# Nanobody variants against a bacterial DUF4160 domain-containing protein

Target sequence: MGKVESFNLDGLDLFFNSHDHWPPHFHVRKPGQWEIRVFFLLCNQENGLNFQVKWPANAKISSKEKKQILDHVLANRSTLLIEWEAKVCTWEN

Starting nanobody and first template, numbered sequentially: QLQLVESGGGLVQAGGSMRLSCAASRNWELYEMGWHRQAPGKQRELVAKIVMDHGRYADSVKGRFTISRDNTKNTVYLQMNSLKVEDTAVYYCAAYLPSPQETYWGQGTQVTVSS

Predicted starting complex, target first:
Amino acid sequence: MGKVESFNLDGLDLFFNSHDHWPPHFHVRKPGQWEIRVFFLLCNQENGLNFQVKWPANAKISSKEKKQILDHVLANRSTLLIEWEAKVCTWEN
Amino acid sequence: QLQLVESGGGLVQAGGSMRLSCAASRNWELYEMGWHRQAPGKQRELVAKIVMDHGRYADSVKGRFTISRDNTKNTVYLQMNSLKVEDTAVYYCAAYLPSPQETYWGQGTQVTVSS
Repeated sequence: MGKVESFNLDGLDLFFNSHDHWPPHFHVRKPGQWEIRVFFLLCNQENGLNFQVKWPANAKISSKEKKQILDHVLANRSTLLIEWEAKVCTWEN
Repeated sequence: QLQLVESGGGLVQAGGSMRLSCAASRNWELYEMGWHRQAPGKQRELVAKIVMDHGRYADSVKGRFTISRDNTKNTVYLQMNSLKVEDTAVYYCAAYLPSPQETYWGQGTQVTVSS
């Protein structure tokens, strides 16, 4: 498990799993509350944050939290991809 | 809701080249697109996939096949070079969206590689 170095968000843990699935994504965890997978190549201003909830099934991620994550993803997309390529081994090679 | 139509398949001699196309009924820019294939009596297997301009390949086709996309035509391509008899299969286009989770398949196009 490798920490995301591209940016930080107070109160959220940002990380890559060393073995994970495609498409490229990182994990955002709000300790004790939820964890999501963020598919950073598929995010944009028009369509917003592209994510899946990992747990719990009924997780409530606020609009403010989604916007914070989105803004930082869009600002750091290229460095996120470089980090992902260096830190993540995918199941399909 | 999303319709995928493959074209470009047919008969080709081993060592030859062929280009498959997959046209989508609407914009798929934010989808993971891919090609799968199924030979007679075998399970369907991944060939290649692409998100934005970032592609990934099965080991069996690396260096021979190239996936690419044309956003202006809502079309994804599979360029197949150095074809082998083992590449004979029905090739299916697939589209995947992680959120909300959606998967769509085309009806397939036959590729037959003869020796």

All structures and effects on binding described here were computational predictions, not measurements.

## V51I

V51I was likely a setback for predicted binding. In the template, V51 of CDR2 lay against target W22, L41 and L42, whereas the variant could not be placed reliably on the target. Isoleucine adds only one carbon, which suggested little spare room in this hydrophobic patch.

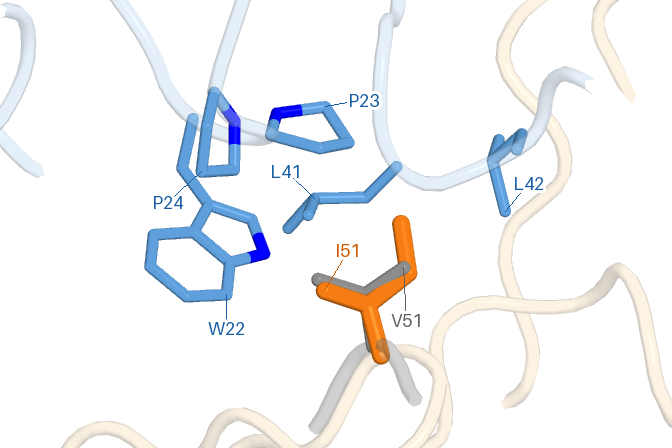
V51I, with the old side chain in gray, the new one in orange and target W22, P23, P24, L41 and L42 in blue. Throughout, dashed lines are the polar contacts of just the one model drawn; some don't hold up in repeat predictions, and the text doesn't count them.

## R56Q

The affinity prediction for R56Q was a steep decline from the template. R56 of CDR2 had rested on target W22 and hydrogen-bonded to target T90. The variant gave no dependable complex, perhaps because glutamine, though polar, lacks the reach and charge of arginine.

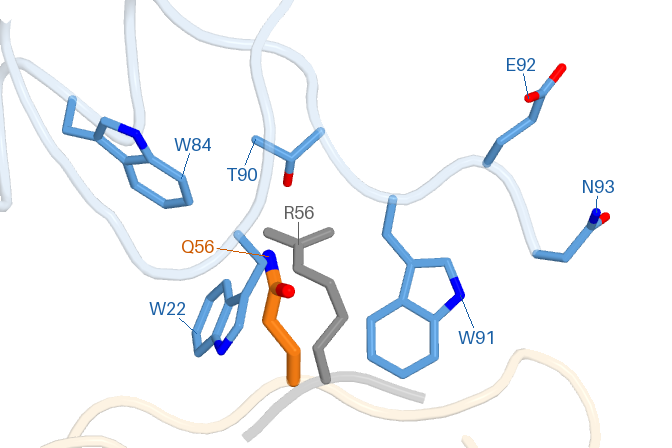
R56Q with target W22, W84, T90, W91, E92 and N93.

## R56Y

Per the model, R56Y probably lowered affinity sharply. Tyrosine could in principle replace both the packing against target W22 and the hydrogen bond to target T90, yet no convincing binding mode emerged. Together with R56Q, this pointed to a preference for a long, cationic side chain.

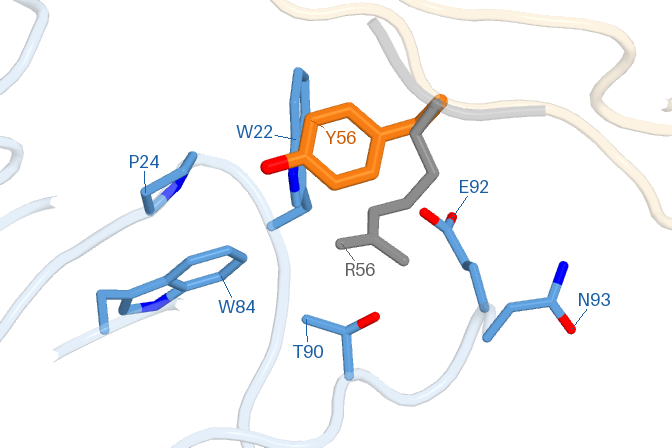
R56Y laid onto the template's pose, with target W22, P24, W84, T90, E92 and N93.

## P98E

Compared with the template, the binder carrying P98E showed a large loss of predicted affinity. P98 of CDR3 had nestled against target F39 and L42, with its backbone hydrogen-bonded to target Q52. The variant's placement was uncertain, but glutamate would plausibly loosen the loop and bring charge onto a nonpolar surface.

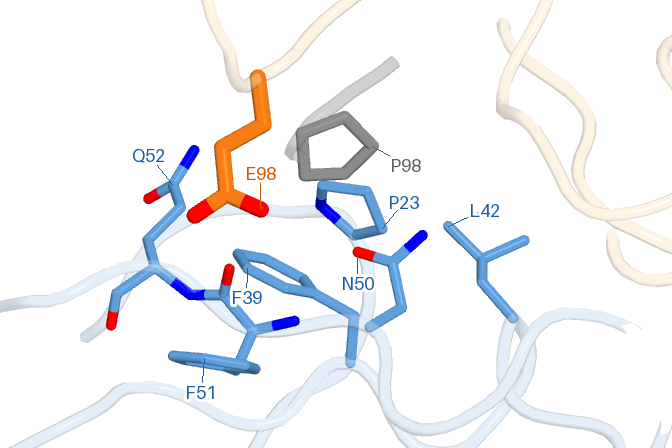
P98E laid onto the template's pose, with target P23, F39, L42 and Q52 among the residues drawn.

## S99T

Per the model, S99T probably impaired recognition of the target. S99 of CDR3 had formed a hydrogen bond to the backbone of target F51. Threonine retains the hydroxyl, so its extra methyl group may have disturbed the local geometry, although the complex was too uncertain to confirm this.

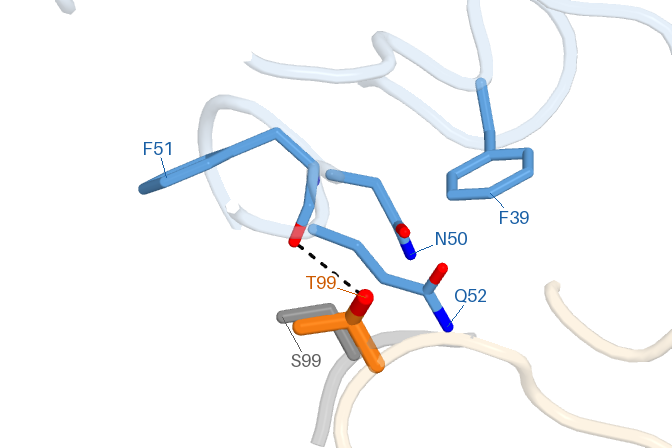
S99T with target F39, N50, F51 and Q52.

## K49W

K49W was likely a major setback for modelled binding. K49 of CDR2 had contacted target W22 and formed a salt bridge with target E92. The variant had no reliable docked position; a rigid, neutral indole cannot form that ion pair and may have crowded the site.

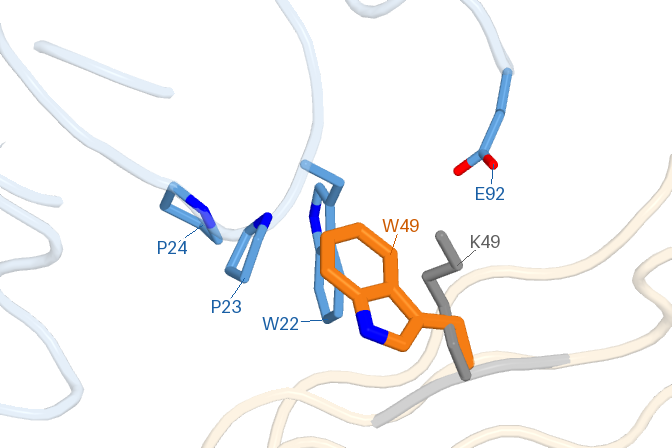
K49W laid onto the template's pose, with target W22, P23, P24 and E92.

## H54Y

The affinity prediction for H54Y was an improvement over the template. H54 of CDR2 had touched only W22 of the target. Tyrosine kept that contact, reached target P24, L41, L81, W84 and E85, and hydrogen-bonded to E85, while binder M52 gained contact with target L42.

The longer aromatic side chain appeared to bridge the target's W22 loop and the neighboring helices, burying nonpolar surface while giving its hydroxyl a partner. This variant became the template.

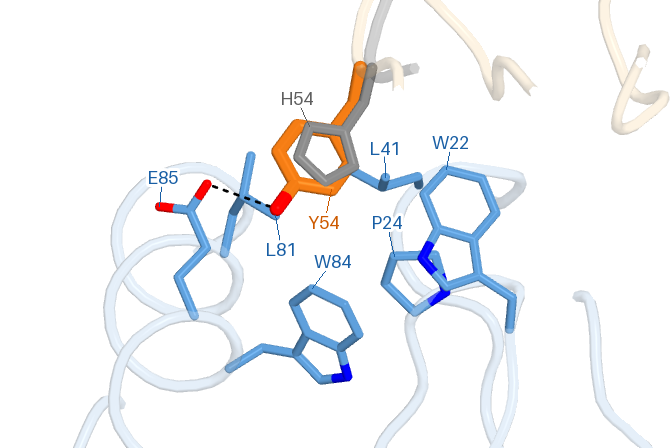
H54Y with target W22, P24, L41, L81, W84 and E85.

## G55T

Per the model, G55T probably reduced affinity greatly. G55 of CDR2 had no persistent target contact and the variant could not be positioned with confidence, so contacts did not explain the result. Glycine may permit a backbone shape beside binder Y54 that a β-branched residue resists.

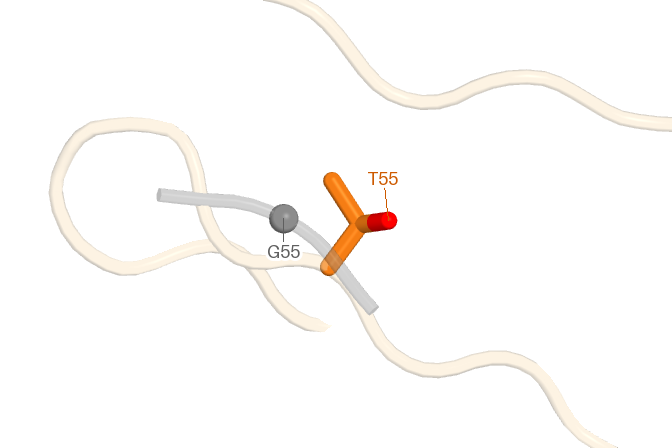
G55T, with no target residue close enough to be drawn.

## V51F+S99N+Q101D

Relative to the template, the binder carrying V51F+S99N+Q101D showed a large loss of predicted affinity. V51 had contacted target W22 and L42, S99 had hydrogen-bonded to the backbone of target F51, and Q101 had lain against target Q52. No trustworthy complex was obtained. Crowding by phenylalanine would agree with the V51I result, but the three effects could not be separated.

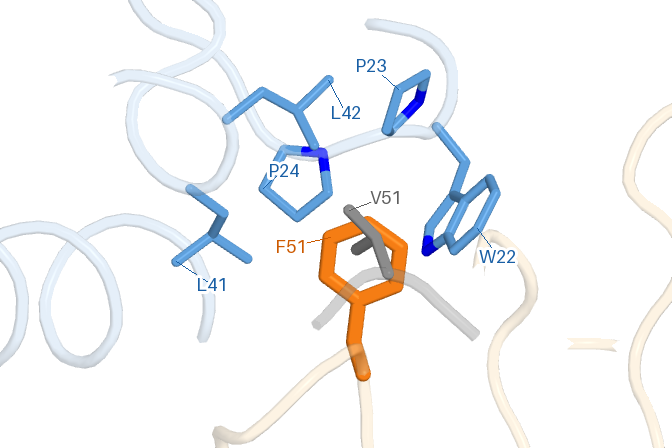
V51F with target W22, P23, P24, L41 and L42.

## W28I+M52V+Q101D

Per the model, W28I+M52V+Q101D probably enhanced recognition substantially. Position 28 of CDR1 had no stable target contact before or after. V52 only grazed target L41 and L42, where methionine had sat closely, and D101 likewise retained just a glancing contact with target Q52.

Elsewhere, binder L46 and K49 gained contact with target W91, and binder V51 with target P23. Binder E32 lost contact with target P23, and binder R56 lost its hydrogen bond to target T90 and a salt bridge with target E92. These mixed changes did not clearly explain the gain, and no single mutation could be credited. All three were carried into the template.

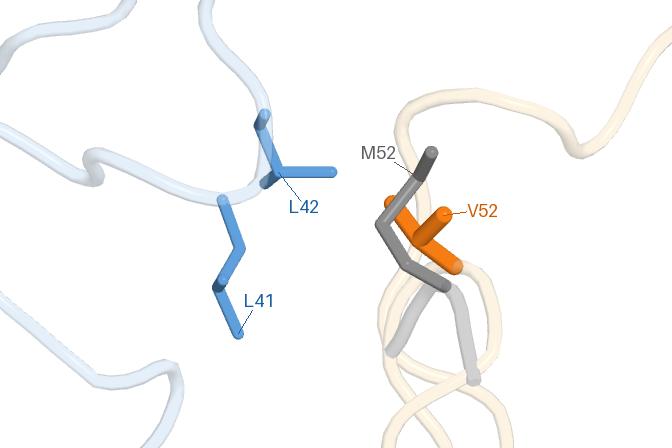
M52V with target L41 and L42.

## L30I

L30I was likely a setback for computed affinity. L30 of CDR1 had contacted target N47; isoleucine kept this and added contact with target L42 and a backbone hydrogen bond to target N50. Binder E29, E32 and V52 also gained contacts, but binder L46 and K49 lost target W91, and binder Y54 lost target P24. A closer fit around CDR1 may have come at the expense of more useful packing elsewhere.

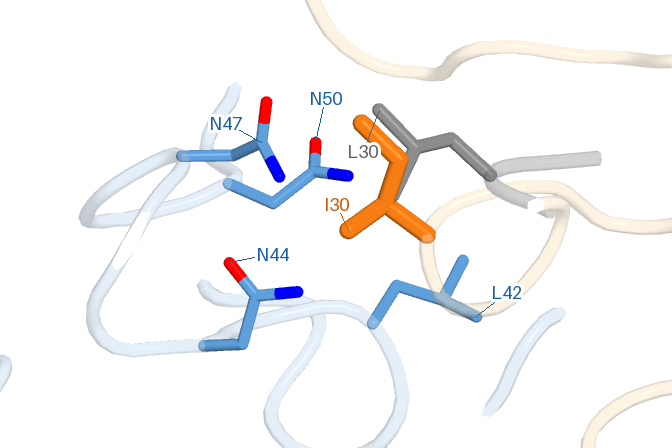
L30I with target L42, N44, N47 and N50.

## A58F

The affinity prediction for A58F showed no real departure from the template. A58 of CDR2 had touched target W91, whereas phenylalanine found no lasting partner. Binder E32 regained target P23 and binder R56 its bond to target T90, while binder K49 lost target W91 and binder V51 lost target L41. These exchanges may have cancelled out, and the mutation was not kept.

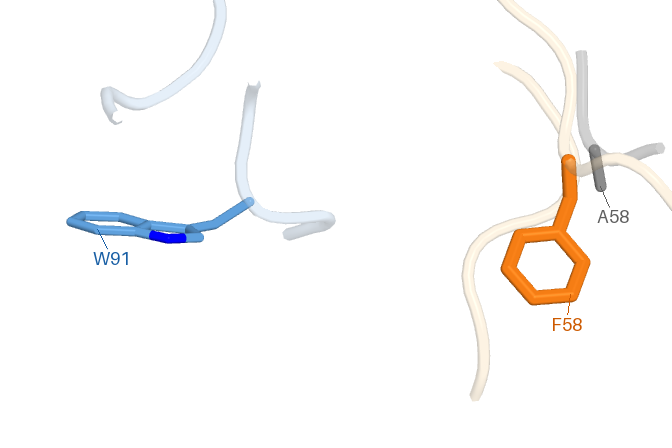
A58F with target W91.

## E29D

Per the model, E29D probably did not alter affinity. E29 of CDR1 had only brushed target L42, N44 and N47, and aspartate brushed L42 alone; binder E32 regained target P23. Shortening a peripheral side chain while preserving its charge seemed to matter little, and the template retained E29.

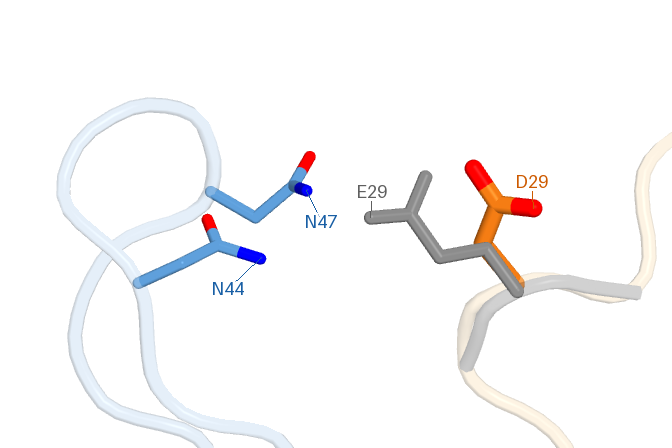
E29D with target N44 and N47.

## L30M+R56I+P98L

Compared with the template, the binder carrying L30M+R56I+P98L showed a severe loss of predicted affinity. Residue 30 switched from target N47 to L42, and residue 56 kept target W22 but lost W91. L98 still met target P23 and F39 but lacked proline's contact with L42 and its backbone hydrogen bond to Q52. Binder Y96 also lost both target P23 and its own bond to Q52. Weaker CDR3 anchoring and removal of the arginine could each have contributed.

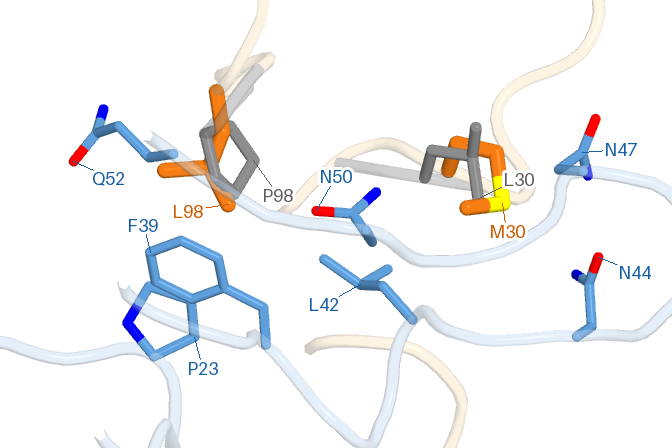
P98L and L30M with target P23, F39, L42, N44, N47, N50 and Q52.

## P100R

Per the model, P100R probably enhanced recognition of the target. Neither residue at this CDR3 position made a persistent target contact. Binder E32 regained target P23, while binder L46 and K49 lost target W91 and binder V51 lost target L41. The contacts did not account for the gain, which might have reflected a freer backbone or altered charge. This variant became the template.

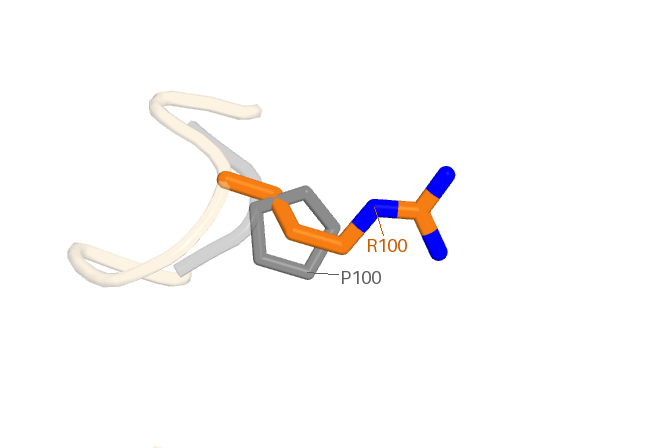
P100R, with no target residue near enough to be shown.

## E32R

E32R was likely a major setback for predicted binding. At this CDR1 position, arginine contacted target W22 and P23 as glutamate had. Binder L46 and K49 even regained target W91, with K49 hydrogen-bonding to its backbone. Contacts therefore did not explain the loss; reversing the charge on a binder face that already carried K49 and R56 was a possible cause.

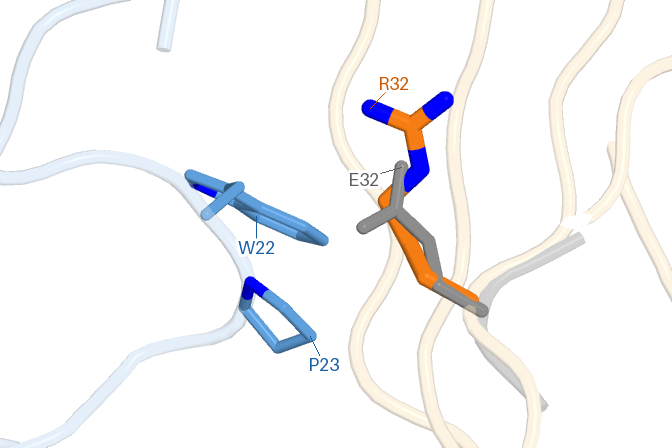
E32R with target W22 and P23.

## E29D+V51F+S99N

The affinity prediction for E29D+V51F+S99N was a steep decline from the template. E29 had sat near the like-charged target E46, V51 against target W22, P23 and L42, and S99 loosely beside target N50, F51 and Q52. The variant's binding mode was unresolved. E29D had been neutral on an earlier template, so the V51F+S99N pair, now present in two poorly ranked variants, was the likelier cause.

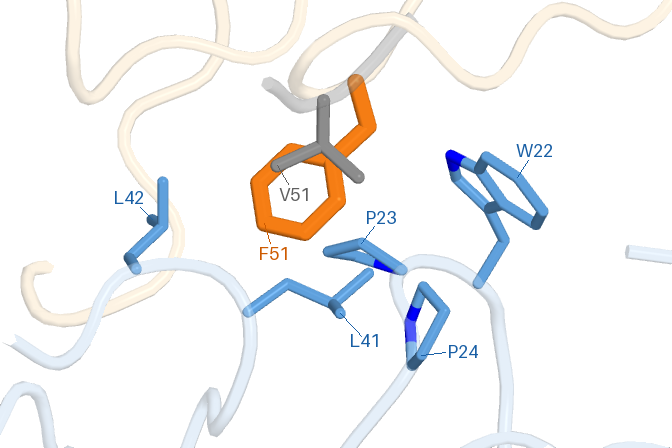
V51F with target W22, P23, P24, L41 and L42.

## E29T+P98M+S99W

Per the model, E29T+P98M+S99W probably lowered affinity sharply. T29 removed the like charge near target E46, and W99 settled against target N50. M98 kept target P23 and F39 but lost L42 and the backbone hydrogen bond to Q52, while binder E32 and Y96 both lost target P23. The resemblance to the variant containing P98L suggested a cost of replacing proline, although that mutation was not isolated.

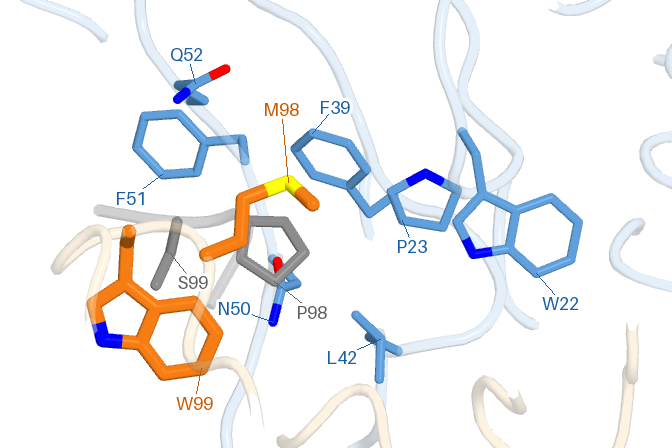
P98M and S99W with target W22, P23, F39, L42, N50, F51 and Q52.

## E32V+K49T+P98V

Relative to the template, the binder carrying E32V+K49T+P98V showed a large loss of predicted affinity. V32 kept target P23 but not W22, whereas T49 retained target W22 and added a hydrogen bond to it. V98 preserved the backbone bond to target Q52 but lost target L42, and binder Y96 lost target P23. Keeping the Q52 bond was thus insufficient in this combination; reduced packing or the removal of two charges may have been responsible.

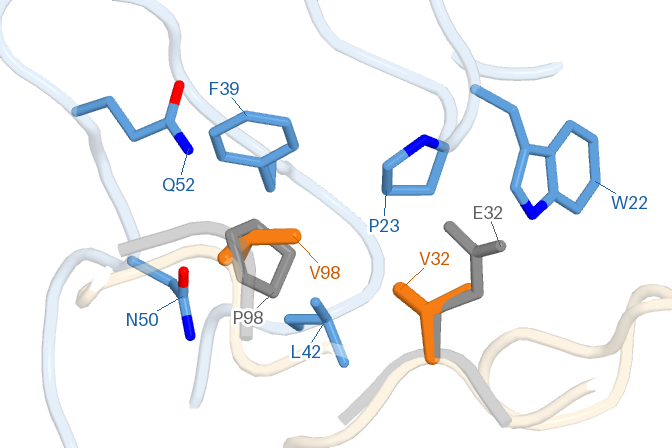
P98V and E32V with target W22, P23, F39, L42, N50 and Q52.

## W28I+M52V+H54Y+P100R+Q101D

The best design overall carried these five mutations. It ranked far above the starting nanobody in predicted binding, and its interface was modelled with confidence.

Final sequence: QLQLVESGGGLVQAGGSMRLSCAASRNIELYEMGWHRQAPGKQRELVAKIVVDYGRYADSVKGRFTISRDNTKNTVYLQMNSLKVEDTAVYYCAAYLPSRDETYWGQGTQVTVSS

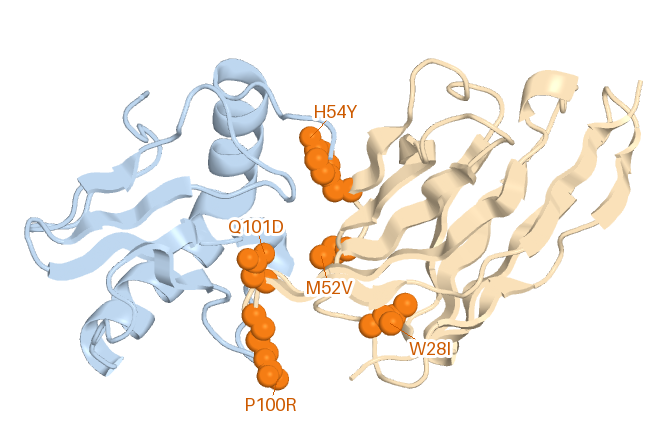
The final complex, with the target in pale blue, the binder in pale orange and the side chains that differ from the start as orange spheres.

The predictions favored a binder that surrounded target W22 and P23. In CDR2, this meant a tyrosine at 54 reaching the target helices and hydrogen-bonding to E85, a compact valine at 51, glycine at 55, and long cationic side chains at 49 and 56. Both of the latter lay against target W22, and R56 formed a salt bridge with target E85 in the final design. In CDR1, glutamate was preferred at 32 and leucine at 30. In CDR3, P98 fitted against target P23, F39 and L42 and, together with binder Y96, hydrogen-bonded to target Q52.

The predictions disfavored extra bulk at binder position 51, charge reversal at 32, and every tested replacement of K49, G55, R56, P98 or S99, although several of these were seen only in combination. Positions 29 and 58 tolerated the single mutations tried. R100 and the combination of I28, V52 and D101 were favored despite little direct contact, whereas additional contacts alone did not ensure better predicted binding.